# Side-chain chemistry at a nanobody interface with an IS982 family transposase

A surface that mixes exposed hydrocarbon with charged groups poses a chemical problem: a binder must cover the nonpolar side chains without stripping water from polar groups that it cannot pair. The site studied here, on an IS982 family transposase from an unclassified Hydrotalea, was of this kind, with leucine, isoleucine and phenylalanine lying among acidic and basic residues. The binder was a nanobody of 114 residues.

Target sequence, possibly a single domain of the protein: MHNIKTNFDKIVEVLKDILGEAVNEKGNFKRRGVVPRFSDIEVMALSFTAECLSIDSEHYLFSKLTSEYAVEFENIIGRRQYNDRRKFLFEKTE

Starting nanobody: QVQLVETGGGLVQPGGSLRLSCTASGFKGDPYFWTWYRQAPGKQRELVAVIYIEKDDENYTDSVRGRFTISRDNTKNMVYLQMNSLKPEDTAVYYCNVGIYASWGQGTQVTVSS

Computed backbone of the complex, before any changes:
């Protein structure tokens, strides 16, 4: 089984490079309110990681994160919050 | 439902070039990212290239950097992958995707062989 954390870390670096100034030093786009413990870059990187590993189920993904990667993803957010943030971050709505 | 169609694959000799195309439809809005992945038999799918449409900034996995170029046509909901200096290790099925939508197209086969 390919390592979720290893793929995640590589993709975080890819996204930091491509997004550059669009995100702040904590990895977030401009926002109002509380700074999230799981950054916008991290949400997007987790989504790309799931695509690379052919993990098509959010339930399965979060089962793996909580059972096998709890230390590596101690800042993880809830699955529903993750899904909501993905919709916002990956799709431009006008 | 998002639909993805990859085209442009084929058989090419080492050092050759191919241009892949991806057409996507069924979005509620415009995706911020377009990606290309590839998967060789028996291997994990790997990210090849990504483009961020707000600034047309792109990045690549190290193995293709300098040889492949991702680009988009903002008038047609199309994304391309220009592949130059092809090597046998580039042989794979190539897929495009738009992040949030986990549905995959059938992909397009690229075979680099003498």
């Amino acid at each position: 089984m390919h390592n979720i954390k290893t793929n995640f870390d590589k993709i975080v670096e890819v996204l930091k490079d491509i997004l550059g100034e669009a995100v702040n030093e904590k990895g977030n786009f401009k926002r109002r309110g509380v700074v999230p413990r799981f950054s916008d870059i991290e949400v997007m990187a987790l989504s790309f990681t799931a695509e690379c590993l052919s993990i098509d189920s959010e339930h399965y993904l979060f089962s793996k994160l909580t059972s096998e990667y709890a230390v590596e993803f101690e800042n993880i957010i809830g699955r529903r919050q993750y899904n909501d943030r993905r919709k916002f971050l990956f799709e431009k709505t006008e | 439902q998002v639909q993805l169609v990859e085209t442009g694959g084929g058989l090419v000799q080492p050092g050759g070039s191919l241009r892949l195309s991806c057409t996507a439809s069924g979005f509620k809005g415009d995706p911020y990212f377009w990606t290309w992945y590839r998967q060789a038999p028996g291997k994990q799918r790997e990210l090849v290239a990504v483009i961020y449409i707000e600034k047309d900034d792109e990045n690549y996995t190290d193995s293709v950097r300098g040889r492949f170029t991702i680009s988009r046509d903002n008038t047609k909901n199309m994304v391309y992958l220009q592949m130059n200096s092809l090597k046998p290790e580039d042989t794979a099925v190539y897929y495009c995707n738009v992040g949030i939508y986990a549905s995959w197209g059938q992909g397009t086969q690229v075979t680099v062989s003498s």

Positions were numbered sequentially along each chain, not by an antibody scheme. All structures and binding effects described here came from computation, and none from measurement. Each candidate carried two substitutions in the binder and was compared with the working design, the best obtained up to that point.

## The binding loops and the target's helices

The first candidate combined D to N at position 30 with D to K at position 57. In CDR1, D30 had made a backbone-to-backbone hydrogen bond with target K92; in CDR2, D57 had only grazed target I18. With the starting design as the baseline, the pair raised predicted affinity. N30 kept the bond, while K57 and binder F33 both came to rest on I18, although binder N59 lost a bond to the backbone of target V14. Lysine's long hydrocarbon stem may have covered I18 better than aspartate could, but neither substitution was tested alone. Both were carried forward.

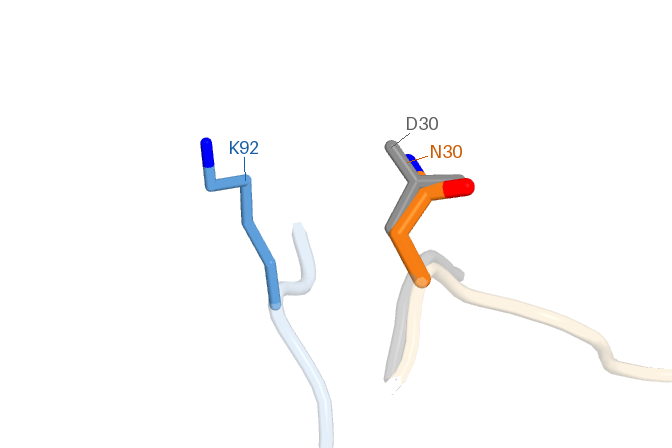
D to N at position 30 beside target K92, with the old side chain in gray, the new one in orange and target residues in blue. Throughout, dashed lines are the polar contacts of just the one model drawn; the discussion ignores those that don't recur across predictions.

Next came K to R at position 28 and F to S at position 33. K28 had skimmed target E91, whereas F33 had lain against target L15, I18, L19, M44, F48 and F90. Where these substitutions were made, predicted affinity fell steeply. No reliable bound arrangement emerged. Replacing a broad ring with a small polar group on this nonpolar patch seemed the likelier cause.

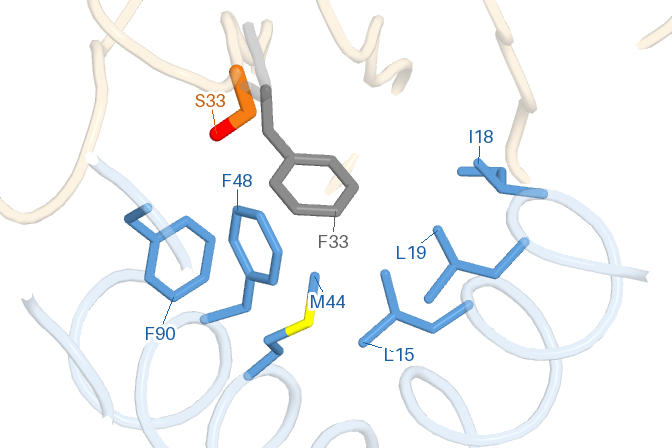
F to S at position 33, with target L15, I18, L19, M44, F48 and F90.

P to I at position 31 was paired with G to N at position 99, in CDR3. P31 had lightly touched target F90 and E91, and G99 had brushed target F48, E51 and F90. The candidate was predicted to underperform the working design by a wide margin. I31 found no stable contact, N99 leaned on F90, and binder N30 and Y32 lost their backbone bonds to the target. Proline's rigidity may have held CDR1 in register.

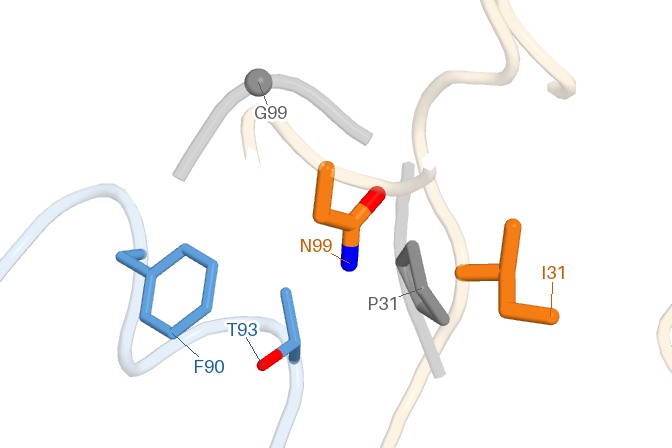
G to N at position 99 and P to I at position 31 near target F90 and T93, with the old binder laid onto the new pose.

Another candidate carried N to Y at position 59 and Y to K at position 101. N59 had contacted target V14 and I18 and hydrogen-bonded to target D17; Y101 had bonded to target E91. Following these substitutions, the modelled complex was about equally stable. Y59 still covered V14 and I18, but both hydrogen bonds disappeared. New ones elsewhere, including binder K28 to target E91 and binder G99 to target R86, perhaps compensated. The working design was retained.

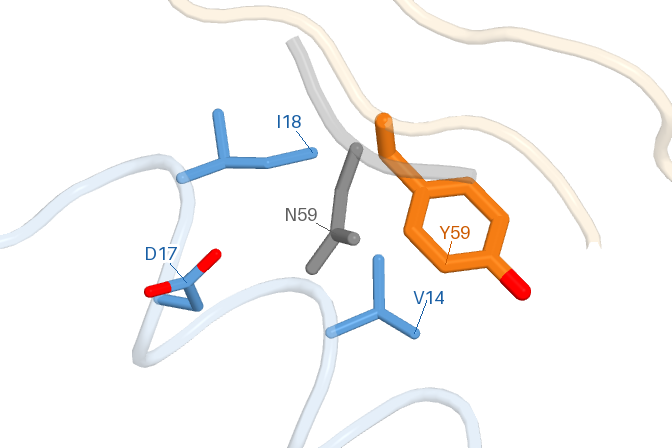
N to Y at position 59, with target V14, D17 and I18.

P to L at position 31 was then joined to F to K at position 33, replacing the proline near target F90 and the ring on the nonpolar patch. In this variant, the binder's predicted hold was far weaker. The complex could not be modelled with confidence. Burying a charge among hydrocarbons is costly, and losing the proline may have added to the penalty.

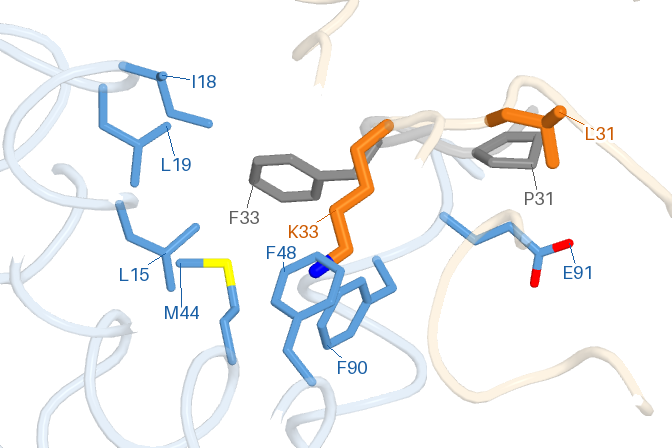
F to K at position 33 and P to L at position 31, laid onto the earlier design's pose, with target L15, I18, L19, M44, F48, F90 and E91.

F to Y at position 27 accompanied G to D at position 99. F27 had only marginal contact with target E91, as G99 had with target F48, E51 and F90. The pair greatly weakened predicted binding. Y27 grazed F90 and D99 pressed against it, while the backbone bonds of binder N30 and Y32 were lost. A carboxylate between aromatic rings and the acidic E51 was plausibly a poor fit.

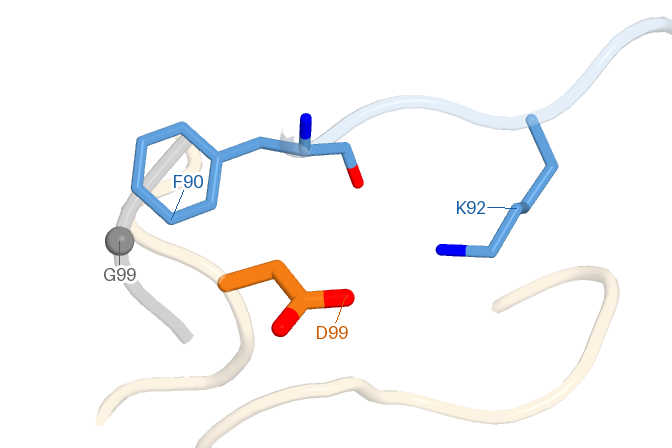
G to D at position 99 near target F90 and K92, with the old binder laid onto the new pose.

## The target segment from R86 to K92

Y to F at position 32 was combined with T to L at position 35. Y32 had stretched along target L89, F90, E91 and K92, bonding backbone to backbone with F90, and T35 had rested on target F48. Relative to the working design, predicted affinity was lower. F32 and L35 reproduced the old contacts, which therefore left the decline unexplained.

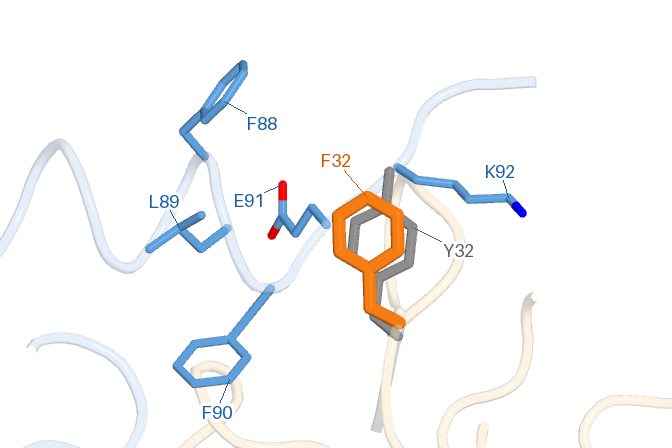
Y to F at position 32, with target residues F88 to K92.

The next substitutions were Y to L at position 52 and I to R at position 100. Y52 had covered target I18 and L19; I100 had lain against target R86 and F90, with its backbone bonded to R86. Here predicted affinity dropped sharply. L52 kept the same neighbors. R100 left F90 and reached target S47, E51 and I55, but placed its positive charge close to R86, and binder N30 lost its bond to target K92. Repulsion may have outweighed the new contacts, though the smaller side chain at 52 could also have contributed.

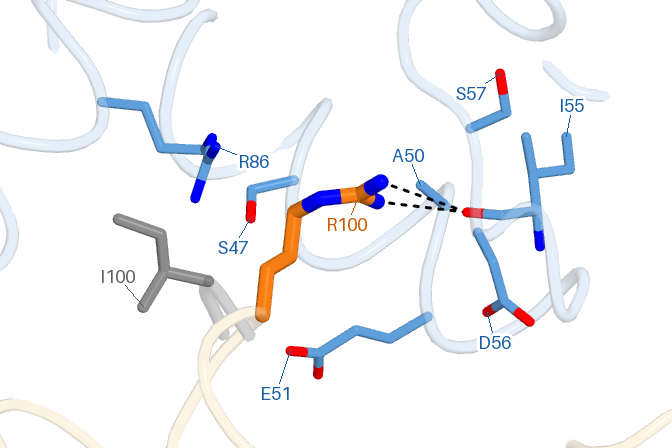
I to R at position 100, with target S47, E51, I55 and R86 among the residues drawn.

G to E at position 29 was paired with K to D at position 57, which restored the original residue. The backbone of G29 had bonded to target E91, and K57 had rested on target I18. This candidate was predicted to underperform the working design. E29 lay against E91 without the bond, while D57 and binder F33 drew back from I18. Both the meeting of two acids and the poorer coverage of I18 were plausible costs.

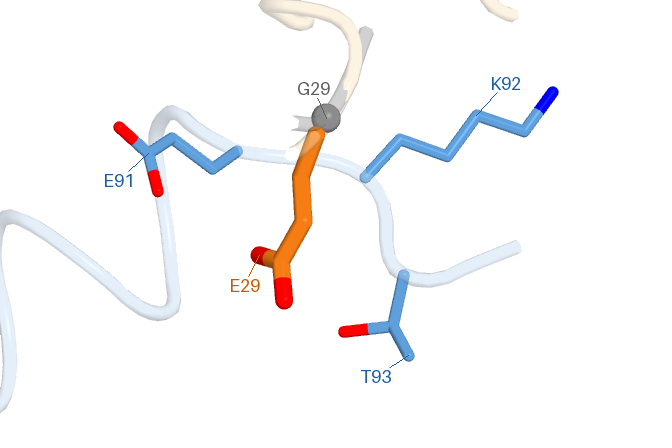
G to E at position 29, with target E91, K92 and T93.

Y to H at position 32 came with V to I at position 98. Y32 had spanned target L89 to K92, whereas V98 had scarcely reached target F90. Following these changes, the modelled complex was less stable. H32 shifted toward target T93 and bonded to the backbone of K92, giving up L89 and the bond to F90. Binder N30 also lost its bond, and I98 made no lasting contact. The smaller ring may have let CDR1 slip along the target.

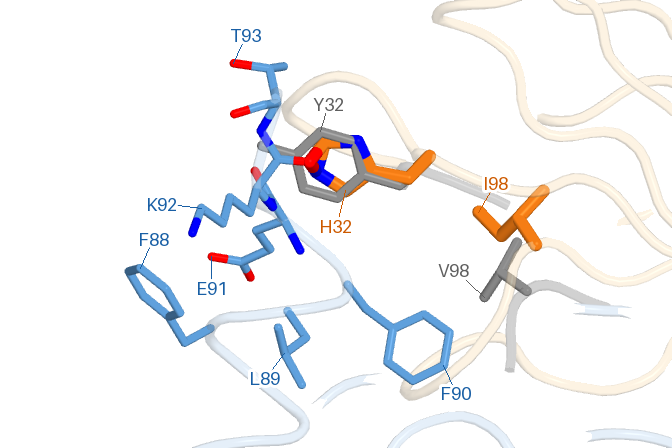
Y to H at position 32 and V to I at position 98, with target residues F88 to T93.

## The nonpolar patch and its charged rim

F to V at position 33 was tried with G to N at position 99. F33 had reached across the nonpolar patch, and G99 had sat loosely beside target F48, E51 and F90. The binder's predicted hold was essentially unchanged. V33 touched only target I18 and L19, but N99 lay against F90 and bonded to its backbone, and binder V2 also reached F90. These gains may have offset the missing ring. The result also suggested that N99 alone did not explain the earlier loss alongside I31. Neither substitution was kept.

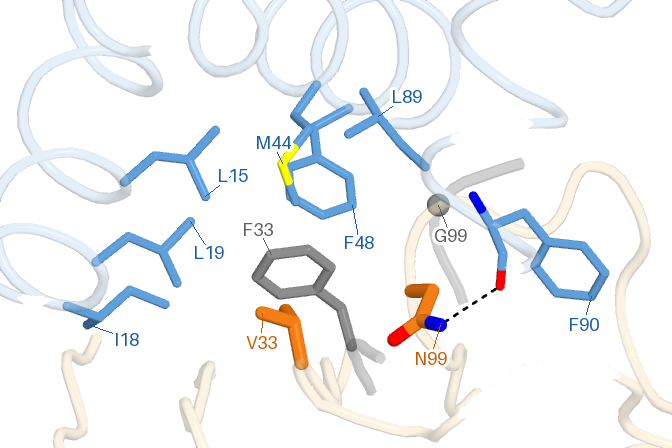
F to V at position 33 and G to N at position 99, with target L15, I18, L19, M44, F48, L89 and F90.

Y to L at position 32 and Y to L at position 52 replaced the rings lying on target L89 to K92 and on target I18 and L19, respectively. Together they severely weakened predicted binding. L52 held its contacts, but L32 touched only target T93. Binder N30 lost its bond, and binder F33 withdrew from target L19 and M44. Displacement of CDR1 was a likely cause, although L52 had now appeared in two steep declines.

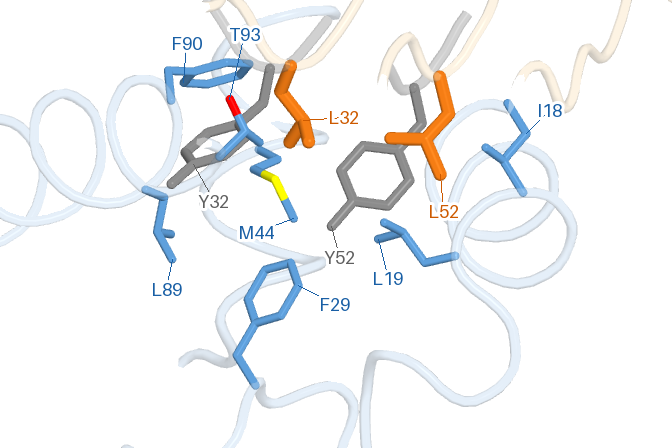
Y to L at positions 32 and 52, with target I18, L19, M44, L89, F90 and T93 among the residues drawn.

G to D at position 29 was combined with E to K at position 58. G29 had supplied a backbone bond to target E91, and E58 had grazed target D17 and I18. Against the working design, the pair lowered predicted affinity. K58 remained peripheral, while D29 touched target K92, lost the bond and brought its charge near E91. As with glutamate, an acid at this position probably suffered repulsion.

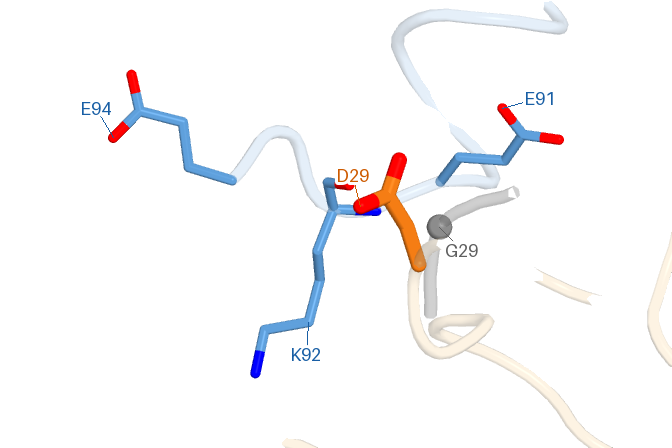
G to D at position 29, with target E91, K92 and E94.

Y to I at position 52 accompanied G to K at position 99. Y52 had covered target I18 and L19, and G99 had made only glancing contacts. Where these substitutions were made, predicted affinity slipped. I52 kept both neighbors, and K99 formed a salt bridge with target E51, bonded to target S47 and lay against target F48 and F90. However, binder Y32 left target L89 and E91, and binder F33 left I18. The salt bridge apparently did not repay the rearrangement or the loss of the tyrosine.

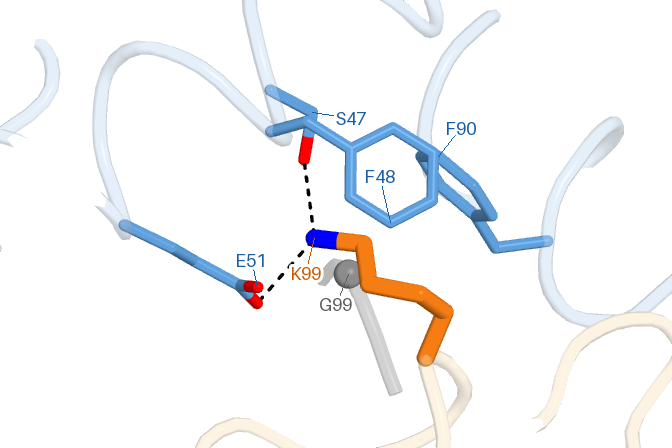
G to K at position 99, with target S47, F48, E51 and F90.

## CDR1 and its neighbors across the interface

Y to K at position 32 was paired with E to Q at position 54. Y32 had lain along target L89 to K92, and E54 had formed a salt bridge with K92. The candidate was predicted to fall short of the working design. K32 only skimmed the segment, and Q54 had no persistent partner. The lost packing and the lost charge pair could each have mattered.

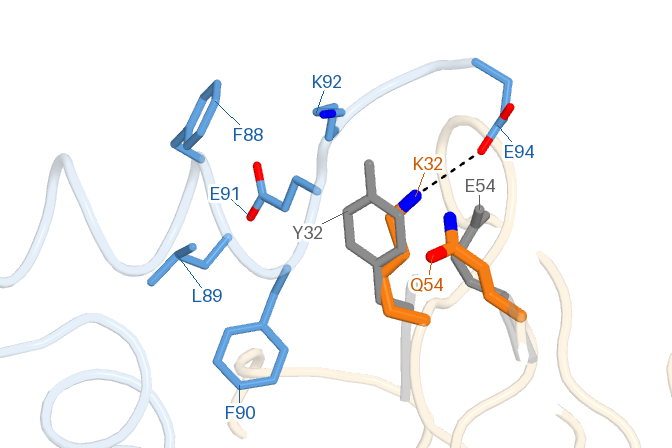
Y to K at position 32 and E to Q at position 54, with target residues F88 to K92 and E94.

Y to R at position 32 was joined to I to P at position 100. Y32 had bonded to the backbone of target F90 and covered its neighbors, while I100 had contacted target R86 and F90. Following these substitutions, the modelled complex was more stable. R32 kept the F90 bond, added one to the backbone of target L89, and lay against target F29, F90 and K92. P100 still touched R86 and F90, and binder Y101 gained a bond to the F90 backbone. Arginine's flat guanidinium group can both stack and donate hydrogen bonds, which may have distinguished it from lysine, and proline may have stiffened CDR3. Their contributions were not separated, and both entered the working design.

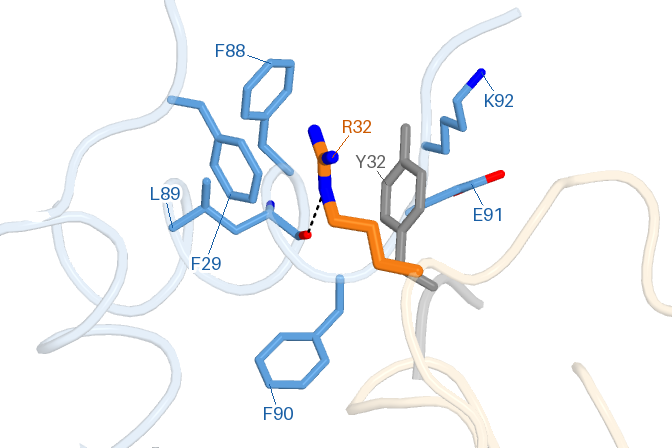
Y to R at position 32, with target F29 and residues F88 to K92.

F to L at position 33 was then combined with Y to I at position 52. F33 had spanned the nonpolar patch, and Y52 had by now reached target A22 as well as I18 and L19. In this variant, the predicted hold was much weaker. L33 touched only target F48, I52 lost A22, and binder R32 lost target F29 and its bond to L89. Two smaller side chains probably left the patch underfilled.

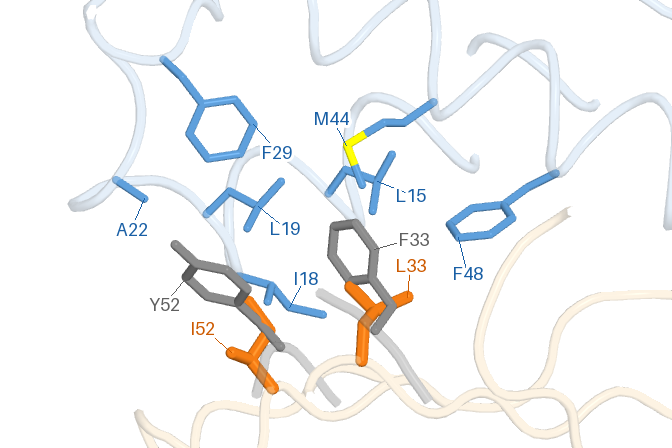
F to L at position 33 and Y to I at position 52, with target L15, I18, L19, A22, F29, M44 and F48.

F to P at position 33 came with N to G at position 59. F33 had covered the same patch, and N59 had contacted target V14, D17 and I18. The pair markedly weakened predicted binding. P33 retained only target F48 and F90, and G59 hardly reached V14 and I18. A new salt bridge between binder R65 and target D17 apparently could not make up for the lost nonpolar coverage.

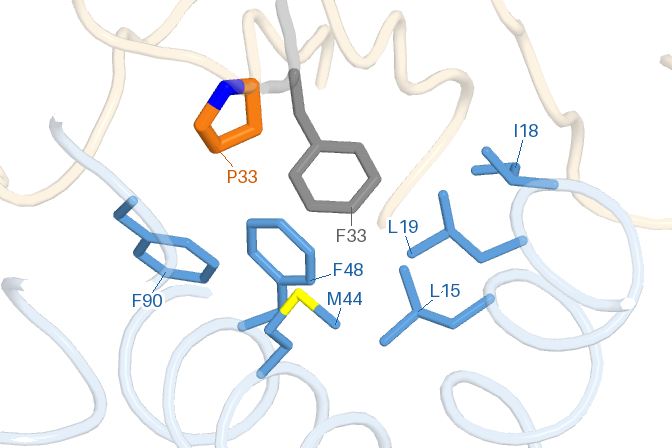
F to P at position 33, with target L15, I18, L19, M44, F48 and F90.

## What the target asked of a binder

The best design overall carried D to N at position 30, Y to R at position 32, D to K at position 57 and I to P at position 100. It was predicted to bind far better than the starting nanobody, and its interface was modelled with confidence.

Final sequence: QVQLVETGGGLVQPGGSLRLSCTASGFKGNPRFWTWYRQAPGKQRELVAVIYIEKDKENYTDSVRGRFTISRDNTKNMVYLQMNSLKPEDTAVYYCNVGPYASWGQGTQVTVSS

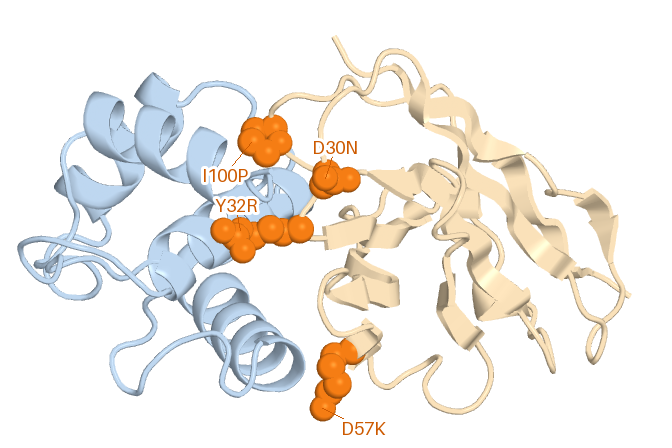
The whole final complex, with the target in pale blue, the binder in pale orange and the side chains that differ from the start as orange spheres.

The predictions favored broad nonpolar coverage of the target's helices, supplied by binder F33 over L15, I18, L19, M44, F48 and F90, and by binder Y52 beside it. Valine at 33 broke even in company with N99, but every other replacement of either ring came with a predicted loss. Binder K57 and N59 extended the coverage over target I18 and V14. Framework residues Y37, Q44, R45 and W104, never varied, met the target around E51 to L53.

Along target L89 to K92, the predictions favored backbone hydrogen bonds from a well-positioned CDR1, with glycine at 29, proline at 31 and a long, flat-ended side chain at 32. The preferred combination was R32 with a compact, uncharged P100 against target R86 and F90. The predictions disfavored serine or lysine at 33, acids at 29 near target E91, either charge at 99, and arginine at 100 near target R86. Because substitutions came in pairs, these preferences remained inferences, but new polar contacts seldom made up for disturbing CDR1 or uncovering the nonpolar patch.